Client: What chemical problem does this site pose? The target is an RNA 2',3'-cyclic phosphodiesterase from Chloroflexota, possibly just one domain of it, and the binder is an antibody Fv.

Target: MEQVRAFIAIELTAELKRALALIQSRLKTESRSPVKWVEPDSTHLTLKFLGSVDSEKIEEITSVMSTAARGIGPFELELNGLGVFPGPRQVHVIWVGLGGDLTRLGQLQQRIETGLIPLGFTPESRAFSPHLTLARVRDNTTPGERQQLGRTVEGAQLMSAGSLHVDSVHLIRSQLTRQGAIYSRLRTVKLD

Starting design: VH: EVQLVESGGGLVQPGGSLRLSCSASGFTLDNAYMHWVRQVPGKGLVWISFTRGDNSLIAYADSVRGRFIISRDNAKNTLYLEMNNLRGEDTAVYYCAREKLNSEDWGQGTLVTVSS VL: DIQLTQSPDSLAVSLGERATINCKSSQSLFHDNFYASFLNWYQQRPGQPPRLLIHWASAQASGVPDRFSGSGFGTDFTLTITSLQAEDVAIYYCQQDLRLPITFGQGTKLEIK

Structure prediction before any mutation:
């Protein structure tokens, strides 16, 4: 049986990708810490991490996505705030948050979680935290450098407003390579 | 101050039923992630069940699936565990817990003893 | 199910010294979206409920002293306690919350020499 790494996500528009690039450019001039900046073309709004799945389950997963999307029409999101994970003393990830129609976003995510349980995909135990990853901090970064990054992000203001029209959700394959992850669409479901 | 207080434990015969309650104060259960975890005295921790939202997402460990029912009453700010068809291996201290991103709140536990 | 195996089962360490506890997972706990391993560490002192010490392999929970640190990635994880103090006598558990069922290691009992 072929195994694929997959996740369910909303893809970004070219406009939002440009907005992310501008935010990253500003943060680069305000920080000298050694971080790996995520290319906007590789950035997704992830709704559900699936991990390694049997390729035979792709059709059933797609059916869950279709059922989850019924009755949720297209909606709007916007960029809202900068943050870090897990926290400003121990920065591993720098991200930008989302605002707008979080109600529909949350409903969609919750329906996907619930529908996947019979297929053996466990719900995540933590609250859904919609975000777009801007950078990952290198493993050998010192505690002092991580703390300085945290202060820099906390002090930064969001430089550009960006918006996202959401009209579809995707099942995306992730392939890990020496040069980074390669993403490809397996399935697309329209919101209608 | 956040508190979780479990109640409803006690002695029960095999095949019997108990309903545990976990009263929450200092926060509202609304969209909280709530868990039941048990511990046989002198042994390790075993996850039993969780719920999130208004009971829209629920999961169970295989050892209790079909016998235990987790639920919540957000108006009473109380989490429940209905335990049916109890067995000797269900003897344990039962904890309720709230999961948060960088912290957790745990109750003090309530003892359930299943014995003839 | 994801199995977690701790080592050692128990250890005795002198006050002020370093204690090291290991946890191995039967599957990778890495989550791409958060760029973190979903491995947590708990302390349980006698007669008390568990207390979260470390989440995401290395992040200290709120209110946890700096002498507690976690490390590791994927399947191999370590809890380190430096400058051991008397109140650190407890049983320590690793726990994963990547996939259900949520599972714990068997526990490691820490004593003062």
């Amino acid at each position: 049986m072929e195994q694929v790494r997959a996740f369910i996500a909303i893809e970004l528009t070219a406009e939002l990708k440009r907005a992310l690039a501008l935010i990253q450019s500003r943060l680069k001039t305000e920080s000298r810490s050694p971080v790996k900046w995520v290319e906007p073309d590789s950035t997704h709004l992830t709704l559900k991490f699936l991990g390694s799945v049997d390729s035979e389950k792709i059709e059933e997963i797609t059916s869950v996505m279709s059922t989850a999307a019924r009755g949720i029409g297209p909606f709007e999101l916007e960029l809202n705030g900068l943050g870090v994970f897990p926290g400003p003393r121990q920065v591993h990830v720098i991200w930008v948050g989302l605002g707008g129609d979080l109600t529909r976003l949350g409903q969609l995510q919750q329906r996907i979680e619930t529908g996947l349980i019979p297929l053996g995909f466990t719900p995540e135990s933590r609250a859904f935290s919609p975000h777009l990853t801007l950078a990952r901090v290198r493993d050998n970064t010192t505690p002092g450098e991580r703390q300085q990054l945290g202060r820099t992000v906390e002090g930064a203001q969001l430089m550009s407003a960006g918006s996202l029209h959401v009209d579809s959700v995707h099942l995306i394959r992730s392939q890990l390579t020496r040069q980074g992850a390669i993403y490809s669409r397996l399935r697309t479901v329209k919101l209608d | 101050e956040v508190q979780l207080v479990e109640s409803g434990g006690g002695l029960v015969q095999p095949g019997g039923s108990l309903r545990l309650s976990c009263s929450a104060s200092g926060f509202t259960l609304d969209n909280a992630y709530m868990h039941w975890v048990r511990q046989v005295p002198g042994k390790g921790l075993v996850w039993i069940s969780f719920t999130r939202g208004d009971n829209s997402l629920i999961a169970y460990a295989d050892s209790v699936r079909g016998r235990f029912i987790i639920s919540r009453d957000n108006a009473k700010n109380t989490l429940y565990l209905e335990m049916n068809n109890l067995r000797g291996e269900d003897t344990a201290v039962y904890y309720c817990a709230r999961e948060k991103l960088n912290s957790e709140d745990w109750g003090q536990g309530t003892l359930v003893t299943v014995s003839s | 199910d994801i199995q977690l195996t701790q080592s050692p089962d128990s250890l005795a360490v002198s006050l002020g010294e370093r204690a090291t506890i290991n946890c191995k997972s039967s599957q990778s706990l890495f989550h791409d979206n958060f760029y973190a391993s979903f491995l947590n560490w708990y302390q349980q002192r006698p007669g008390q409920p568990p207390r979260l010490l470390i989440h995401w392999a290395s992040a200290q929970a709120s209110g946890v002293p700096d002498r507690f640190s976690g490390s590791g990635f994927g399947t191999d994880f370590t809890l380190t306690i430096t400058s051991l103090q008397a109140e650190d006598v407890a049983i320590y558990y690793c726990q994963q919350d990547l996939r259900l069922p949520i599972t714990f290691g068997q526990g490691t009992k820490l004593e003062i020499k």

Consultant: The surface mixes arginines and glutamates with aromatic rings and prolines, much of it on loops. A binder has to accommodate both charges while covering the nonpolar patches between them. All structures and outcomes here are model predictions, not experimental results. Numbering runs sequentially along each chain. Binder residues carry VH or VL, and the rest are the target's.

Client: The first step is VL N33H, in CDR-L1, where the asparagine rests against T46. What happens?

Consultant: The swap is predicted to be harmful. The model cannot place this variant reliably, so its contacts offer no explanation.

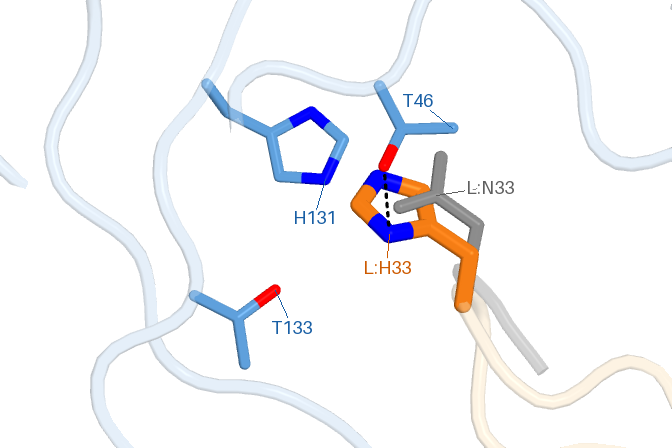
VL N33H near T46, H131 and T133, with the old side chain gray, the new one orange and target residues blue. Here and below, any dashes link polar atoms that lie close in one sampled model; the text goes by what most predictions agree on, which may be fewer bonds.

Client: What about VH Y33M/VL N33Y? VH Y33, in CDR-H1, lies along S125, R126 and A127, while VL N33 meets T46.

Consultant: Predicted binding holds about level. The methionine keeps only S125, while the new tyrosine reaches T46, F49 and H131 and hydrogen-bonds to the H131 backbone. A gain may offset a loss. Since tyrosine fits, size alone is unlikely to explain the histidine result.

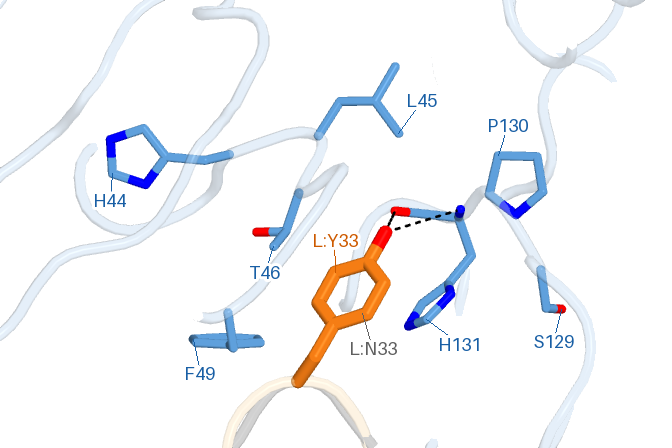
VL N33Y with T46, F49 and H131.

Client: VH E99 in CDR-H3 forms a salt bridge with R126. How does VH E99K fare?

Consultant: It is predicted to boost binding and becomes the parent. The lysine only grazes S125, R126 and A127, but VH L101 gains contact with F85, and VH N102 hydrogen-bonds to the P86 backbone. Charge alone argues against this swap, so the benefit may come from the loop settling differently. R126 also has another acidic partner in VL D97.

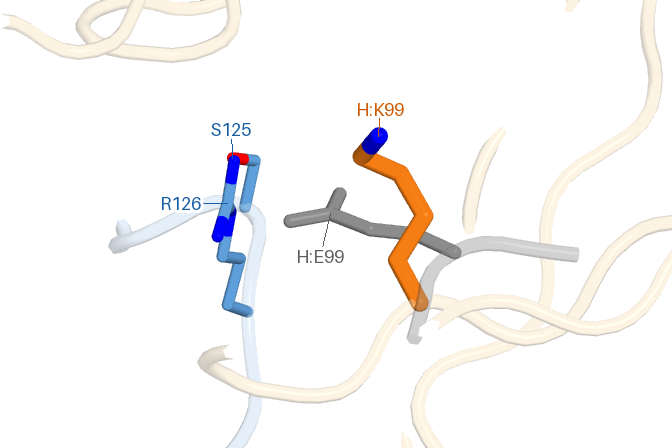
VH E99K beside S125 and R126.

Client: Then VH L101Q? That leucine touches F85, and its backbone hydrogen-bonds to R126.

Consultant: The swap is predicted to be harmless, with no gain, so the parent stays. Glutamine merely brushes both residues, and VH R52 loses a salt bridge with E113. Those contacts seem dispensable here.

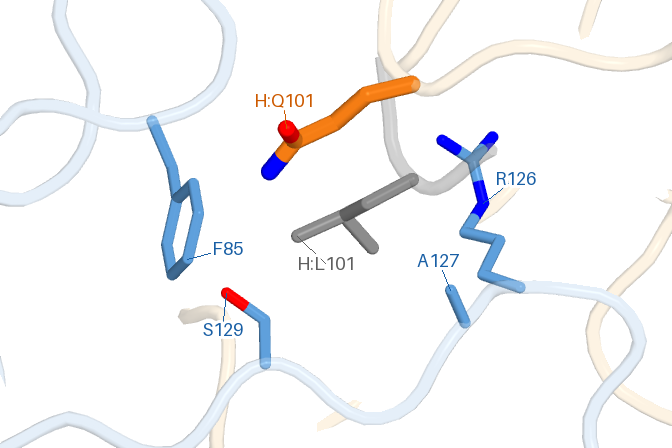
VH L101Q near F85, R126, A127 and S129.

Client: Next is VH L57Q/K100N. VH L57 in CDR-H2 covers E113, T114, I117 and P123, and VH K100 hardly reaches R126.

Consultant: The modelled interaction gets weaker. Glutamine hydrogen-bonds to E113 and keeps P123 but leaves T114 and I117, while the asparagine stays marginal. A polar amide may suit this partly greasy patch poorly, though either swap could be responsible.

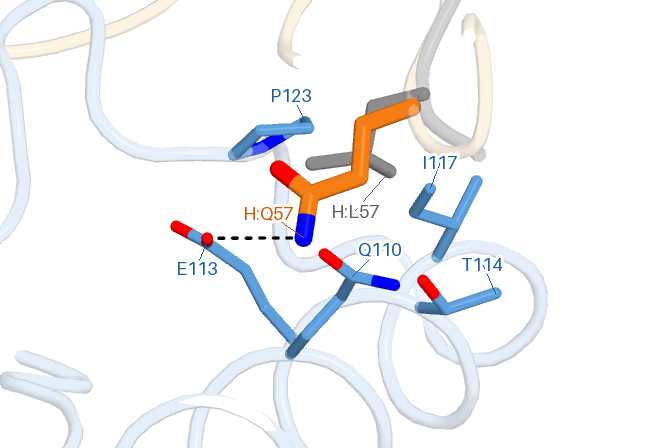
VH L57Q among Q110, E113, T114, I117 and P123.

Client: And VH K100G/VL Q60R? The lysine skims R126, and VL Q60 in CDR-L2 hydrogen-bonds to R89.

Consultant: By the model, this one is about as likely to bind as the parent, which stays. Neither new residue holds a steady contact, while VL W56 picks up H92. Both old side chains appear replaceable, at least together.

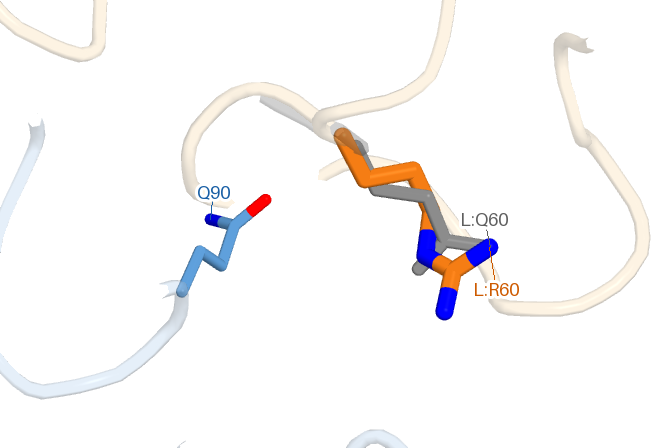
VL Q60R near Q90, with the old binder overlaid on the new pose.

Client: How about VH L101K/VL S37N? The leucine meets F85 and R126, and the CDR-L1 serine has no lasting target contact.

Consultant: The modelled interaction is essentially unchanged, and neither swap is kept. Lysine loses F85 and only skims R126, and the asparagine stays off the target. Again, leucine looks optional.

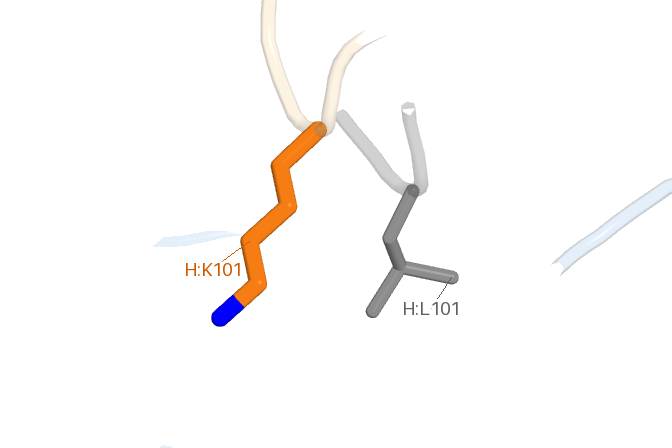
VH L101K, with the old binder overlaid on the new pose.

Client: VL D32 in CDR-L1 pairs with R5 and leans on F49. What does VL D32E do?

Consultant: The variant is expected to be a stronger binder and becomes the parent. Glutamate keeps both contacts, and VL W56 gains H92. The extra methylene may let the acid reach R5 more comfortably.

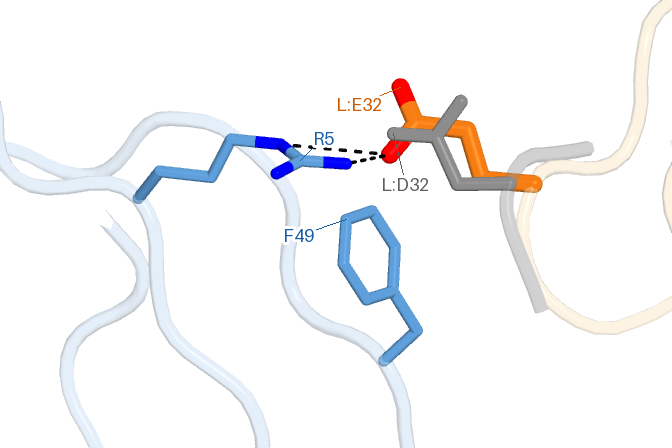
VL D32E with R5 and F49.

Client: What about VH F50Y, in CDR-H2, where the ring sits against P123?

Consultant: That is predicted to diminish binding. Tyrosine leaves P123 and only brushes E124. Its hydroxyl may be awkward to accommodate in this spot.

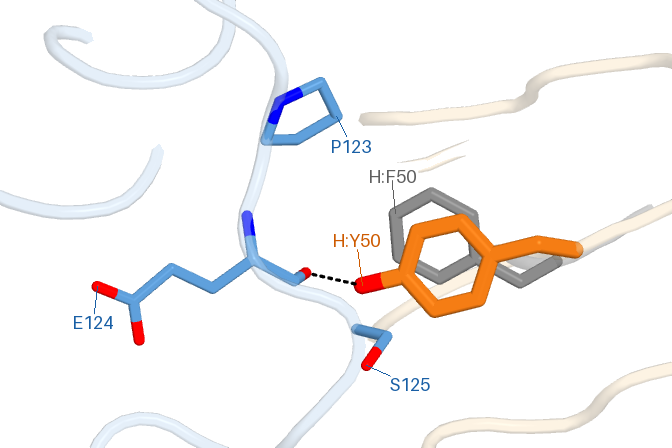
VH F50Y beside P123, E124 and S125.

Client: And VH L101P, replacing the leucine that meets F85 and bonds through its backbone to R126?

Consultant: The model makes it less likely to bind. Proline has no steady target contact. VH H35 loses its hydrogen bond to the S125 backbone, and VH Y33 leaves R126, although new bonds form elsewhere. Because glutamine and lysine are tolerated, I suspect proline's rigid backbone, which lacks an amide hydrogen, disturbs the loop.

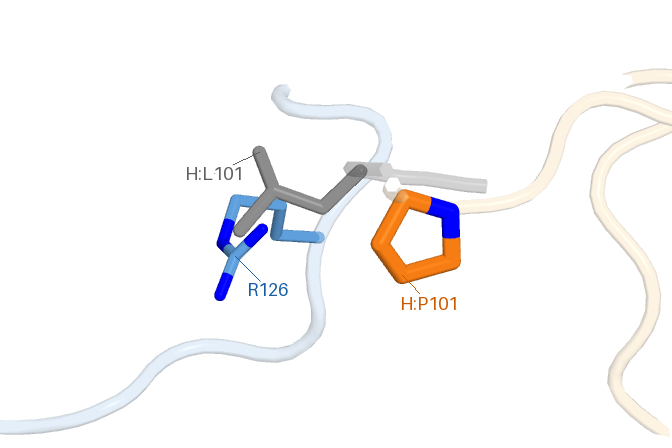
VH L101P near R126, with the old binder overlaid on the new pose.

Client: VH L57V shortens the side chain covering E113, T114, I117 and P123. What follows?

Consultant: It is predicted to be harmless but no better, so leucine stays. Valine retains T114 and P123, suggesting that a smaller nonpolar group is enough.

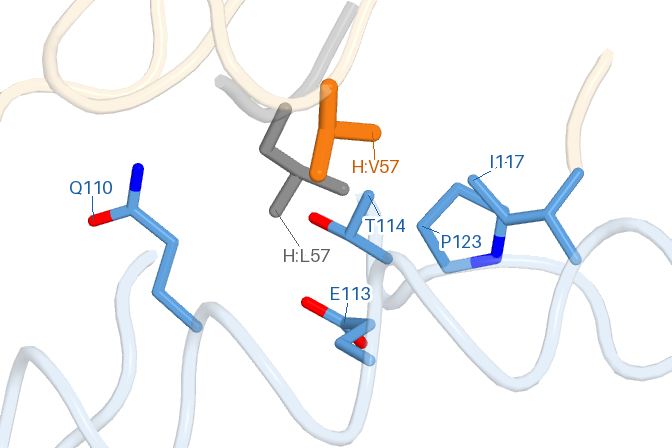
VH L57V among Q110, E113, T114, I117 and P123.

Client: Now VL D97T, in CDR-L3. The aspartate forms a salt bridge with R126, and its backbone hydrogen-bonds to S125.

Consultant: The modelled interaction gets much weaker, and no trustworthy pose emerges. Threonine cannot balance the arginine's charge, which probably matters all the more with VH E99 gone.

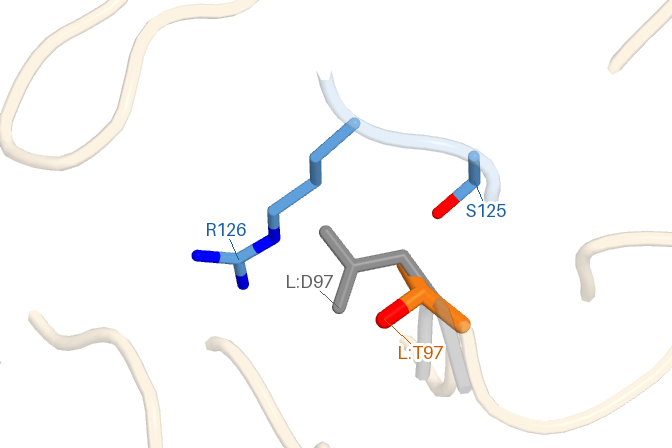
VL D97T near S125 and R126, with the variant overlaid on the parent's pose.

Client: What of VL H31I? That CDR-L1 histidine hydrogen-bonds to E124.

Consultant: Expect a far weaker binder, with its placement uncertain. An isoleucine side chain cannot donate a hydrogen bond, so it plausibly leaves the E124 carboxylate facing a greasy surface.

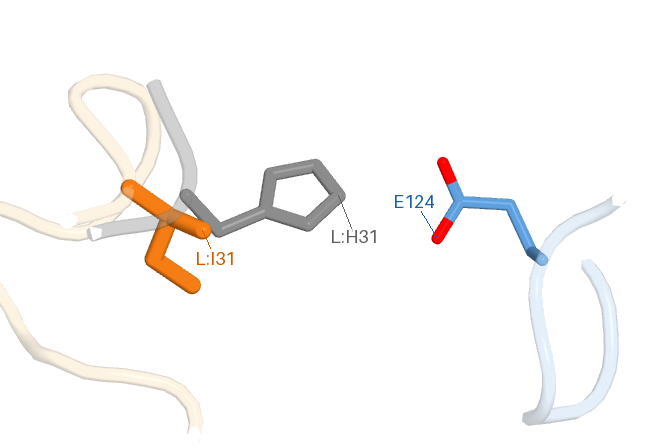
VL H31I near E124, with the variant overlaid on the parent's pose.

Client: And VH F50L, again replacing the ring against P123?

Consultant: Predicted binding hardly moves, and the parent stays. Like tyrosine, leucine leaves P123 and just grazes E124. Losing P123 therefore doesn't explain the tyrosine result, and its added bulk or polarity is the likelier cause.

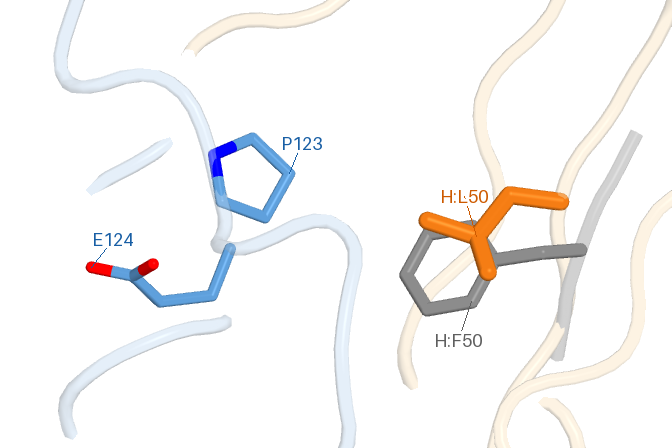
VH F50L beside P123 and E124.

Client: VL F34 in CDR-L1 lies against F85 and H131. How does VL F34Y do?

Consultant: The swap is predicted to be helpful and is carried forward. Tyrosine keeps both contacts, while VH S56 loses a hydrogen bond to Q110. A hydroxyl might suit this partly polar setting, but the contacts don't account for the gain.

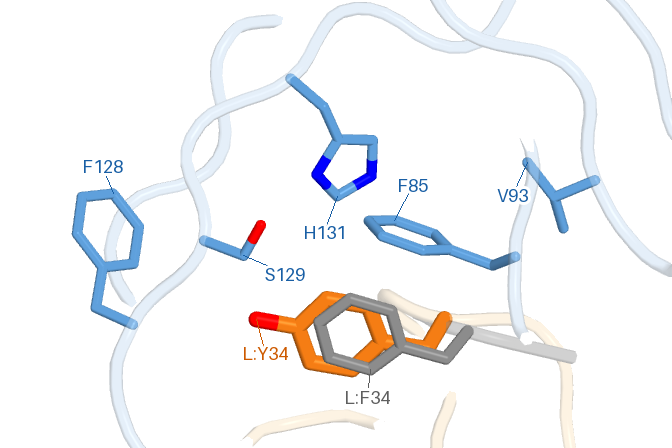
VL F34Y among F85, V93, F128, S129 and H131.

Client: What about VL A59G, in CDR-L2, where the methyl touches P86?

Consultant: It makes little difference to predicted binding, so alanine stays. Glycine scarcely reaches P86, which suggests the methyl contributes little.

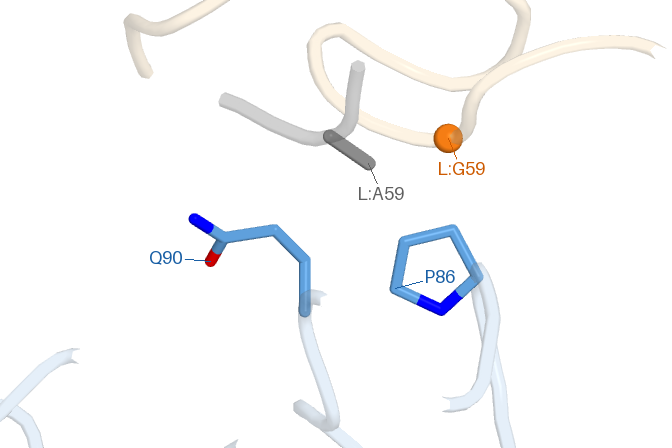
VL A59G near P86 and Q90.

Client: Then VH Y33G/L57P? The tyrosine now hydrogen-bonds to E113 and spans E124 through A127, and the leucine touches I117 and P123.

Consultant: The modelled interaction gets stronger, and both swaps are kept. Glycine only brushes S125 and A127, and proline keeps P123. VH F50 now presses on P123 and S125, while VH R52 gains a hydrogen bond to Q109 and gives up Q110 and T114. Removing bulk may let these neighbors seat better, but neither swap can be credited alone.

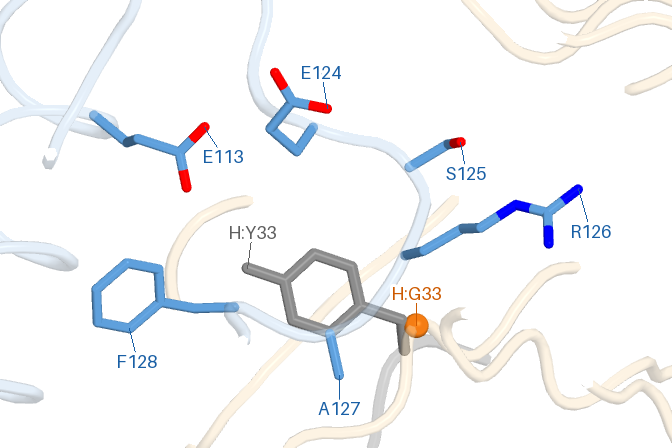
VH Y33G beside E113 and the loop from E124 to F128.

Client: Which design is best overall?

Consultant: That last one, carrying VH Y33G/L57P/E99K and VL D32E/F34Y. It is expected to be a much stronger binder than the start, and the model is confident of its interface.

Final design: VH: EVQLVESGGGLVQPGGSLRLSCSASGFTLDNAGMHWVRQVPGKGLVWISFTRGDNSPIAYADSVRGRFIISRDNAKNTLYLEMNNLRGEDTAVYYCARKKLNSEDWGQGTLVTVSS VL: DIQLTQSPDSLAVSLGERATINCKSSQSLFHENYYASFLNWYQQRPGQPPRLLIHWASAQASGVPDRFSGSGFGTDFTLTITSLQAEDVAIYYCQQDLRLPITFGQGTKLEIK

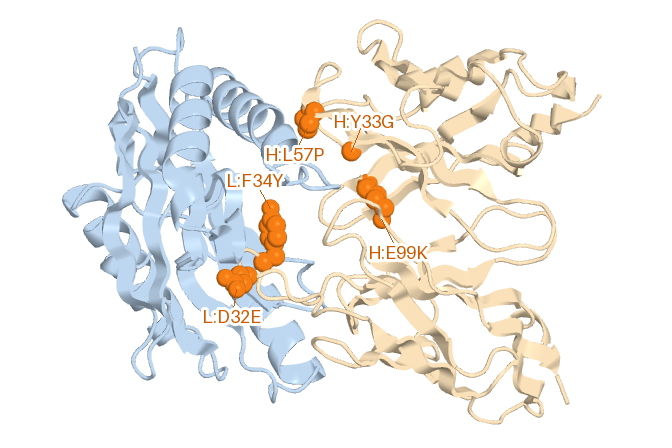
The whole final complex, with the target pale blue, the binder pale orange and the side chains that differ from the start as orange spheres.

Client: So what does this target want from a binder?

Consultant: Above all, the predictions favor polar partners for its loop from P123 to R126: a hydrogen-bond donor at VL H31 for E124 and an acid at VL D97 for R126. They prefer glutamate at VL 32, facing R5, and tyrosine at VL 34, against F85 and H131. Lysine is favored over glutamate at VH 99, despite the nearby R126.

Around P123, they favor nonpolar side chains at VH 50 and VH 57, with glycine at VH 33 and proline at VH 57 supported only as a pair. VH R52 against E113, VL W56 against F85, P86 and H92, and VL D66 against R89 also hold the modelled interface, though no swap probes them.

The predictions argue most strongly against losing the polar groups at VL 31 and VL 97. They also disfavor histidine at VL 33, tyrosine at VH 50, proline at the otherwise tolerant VH 101, and the combination VH L57Q/K100N.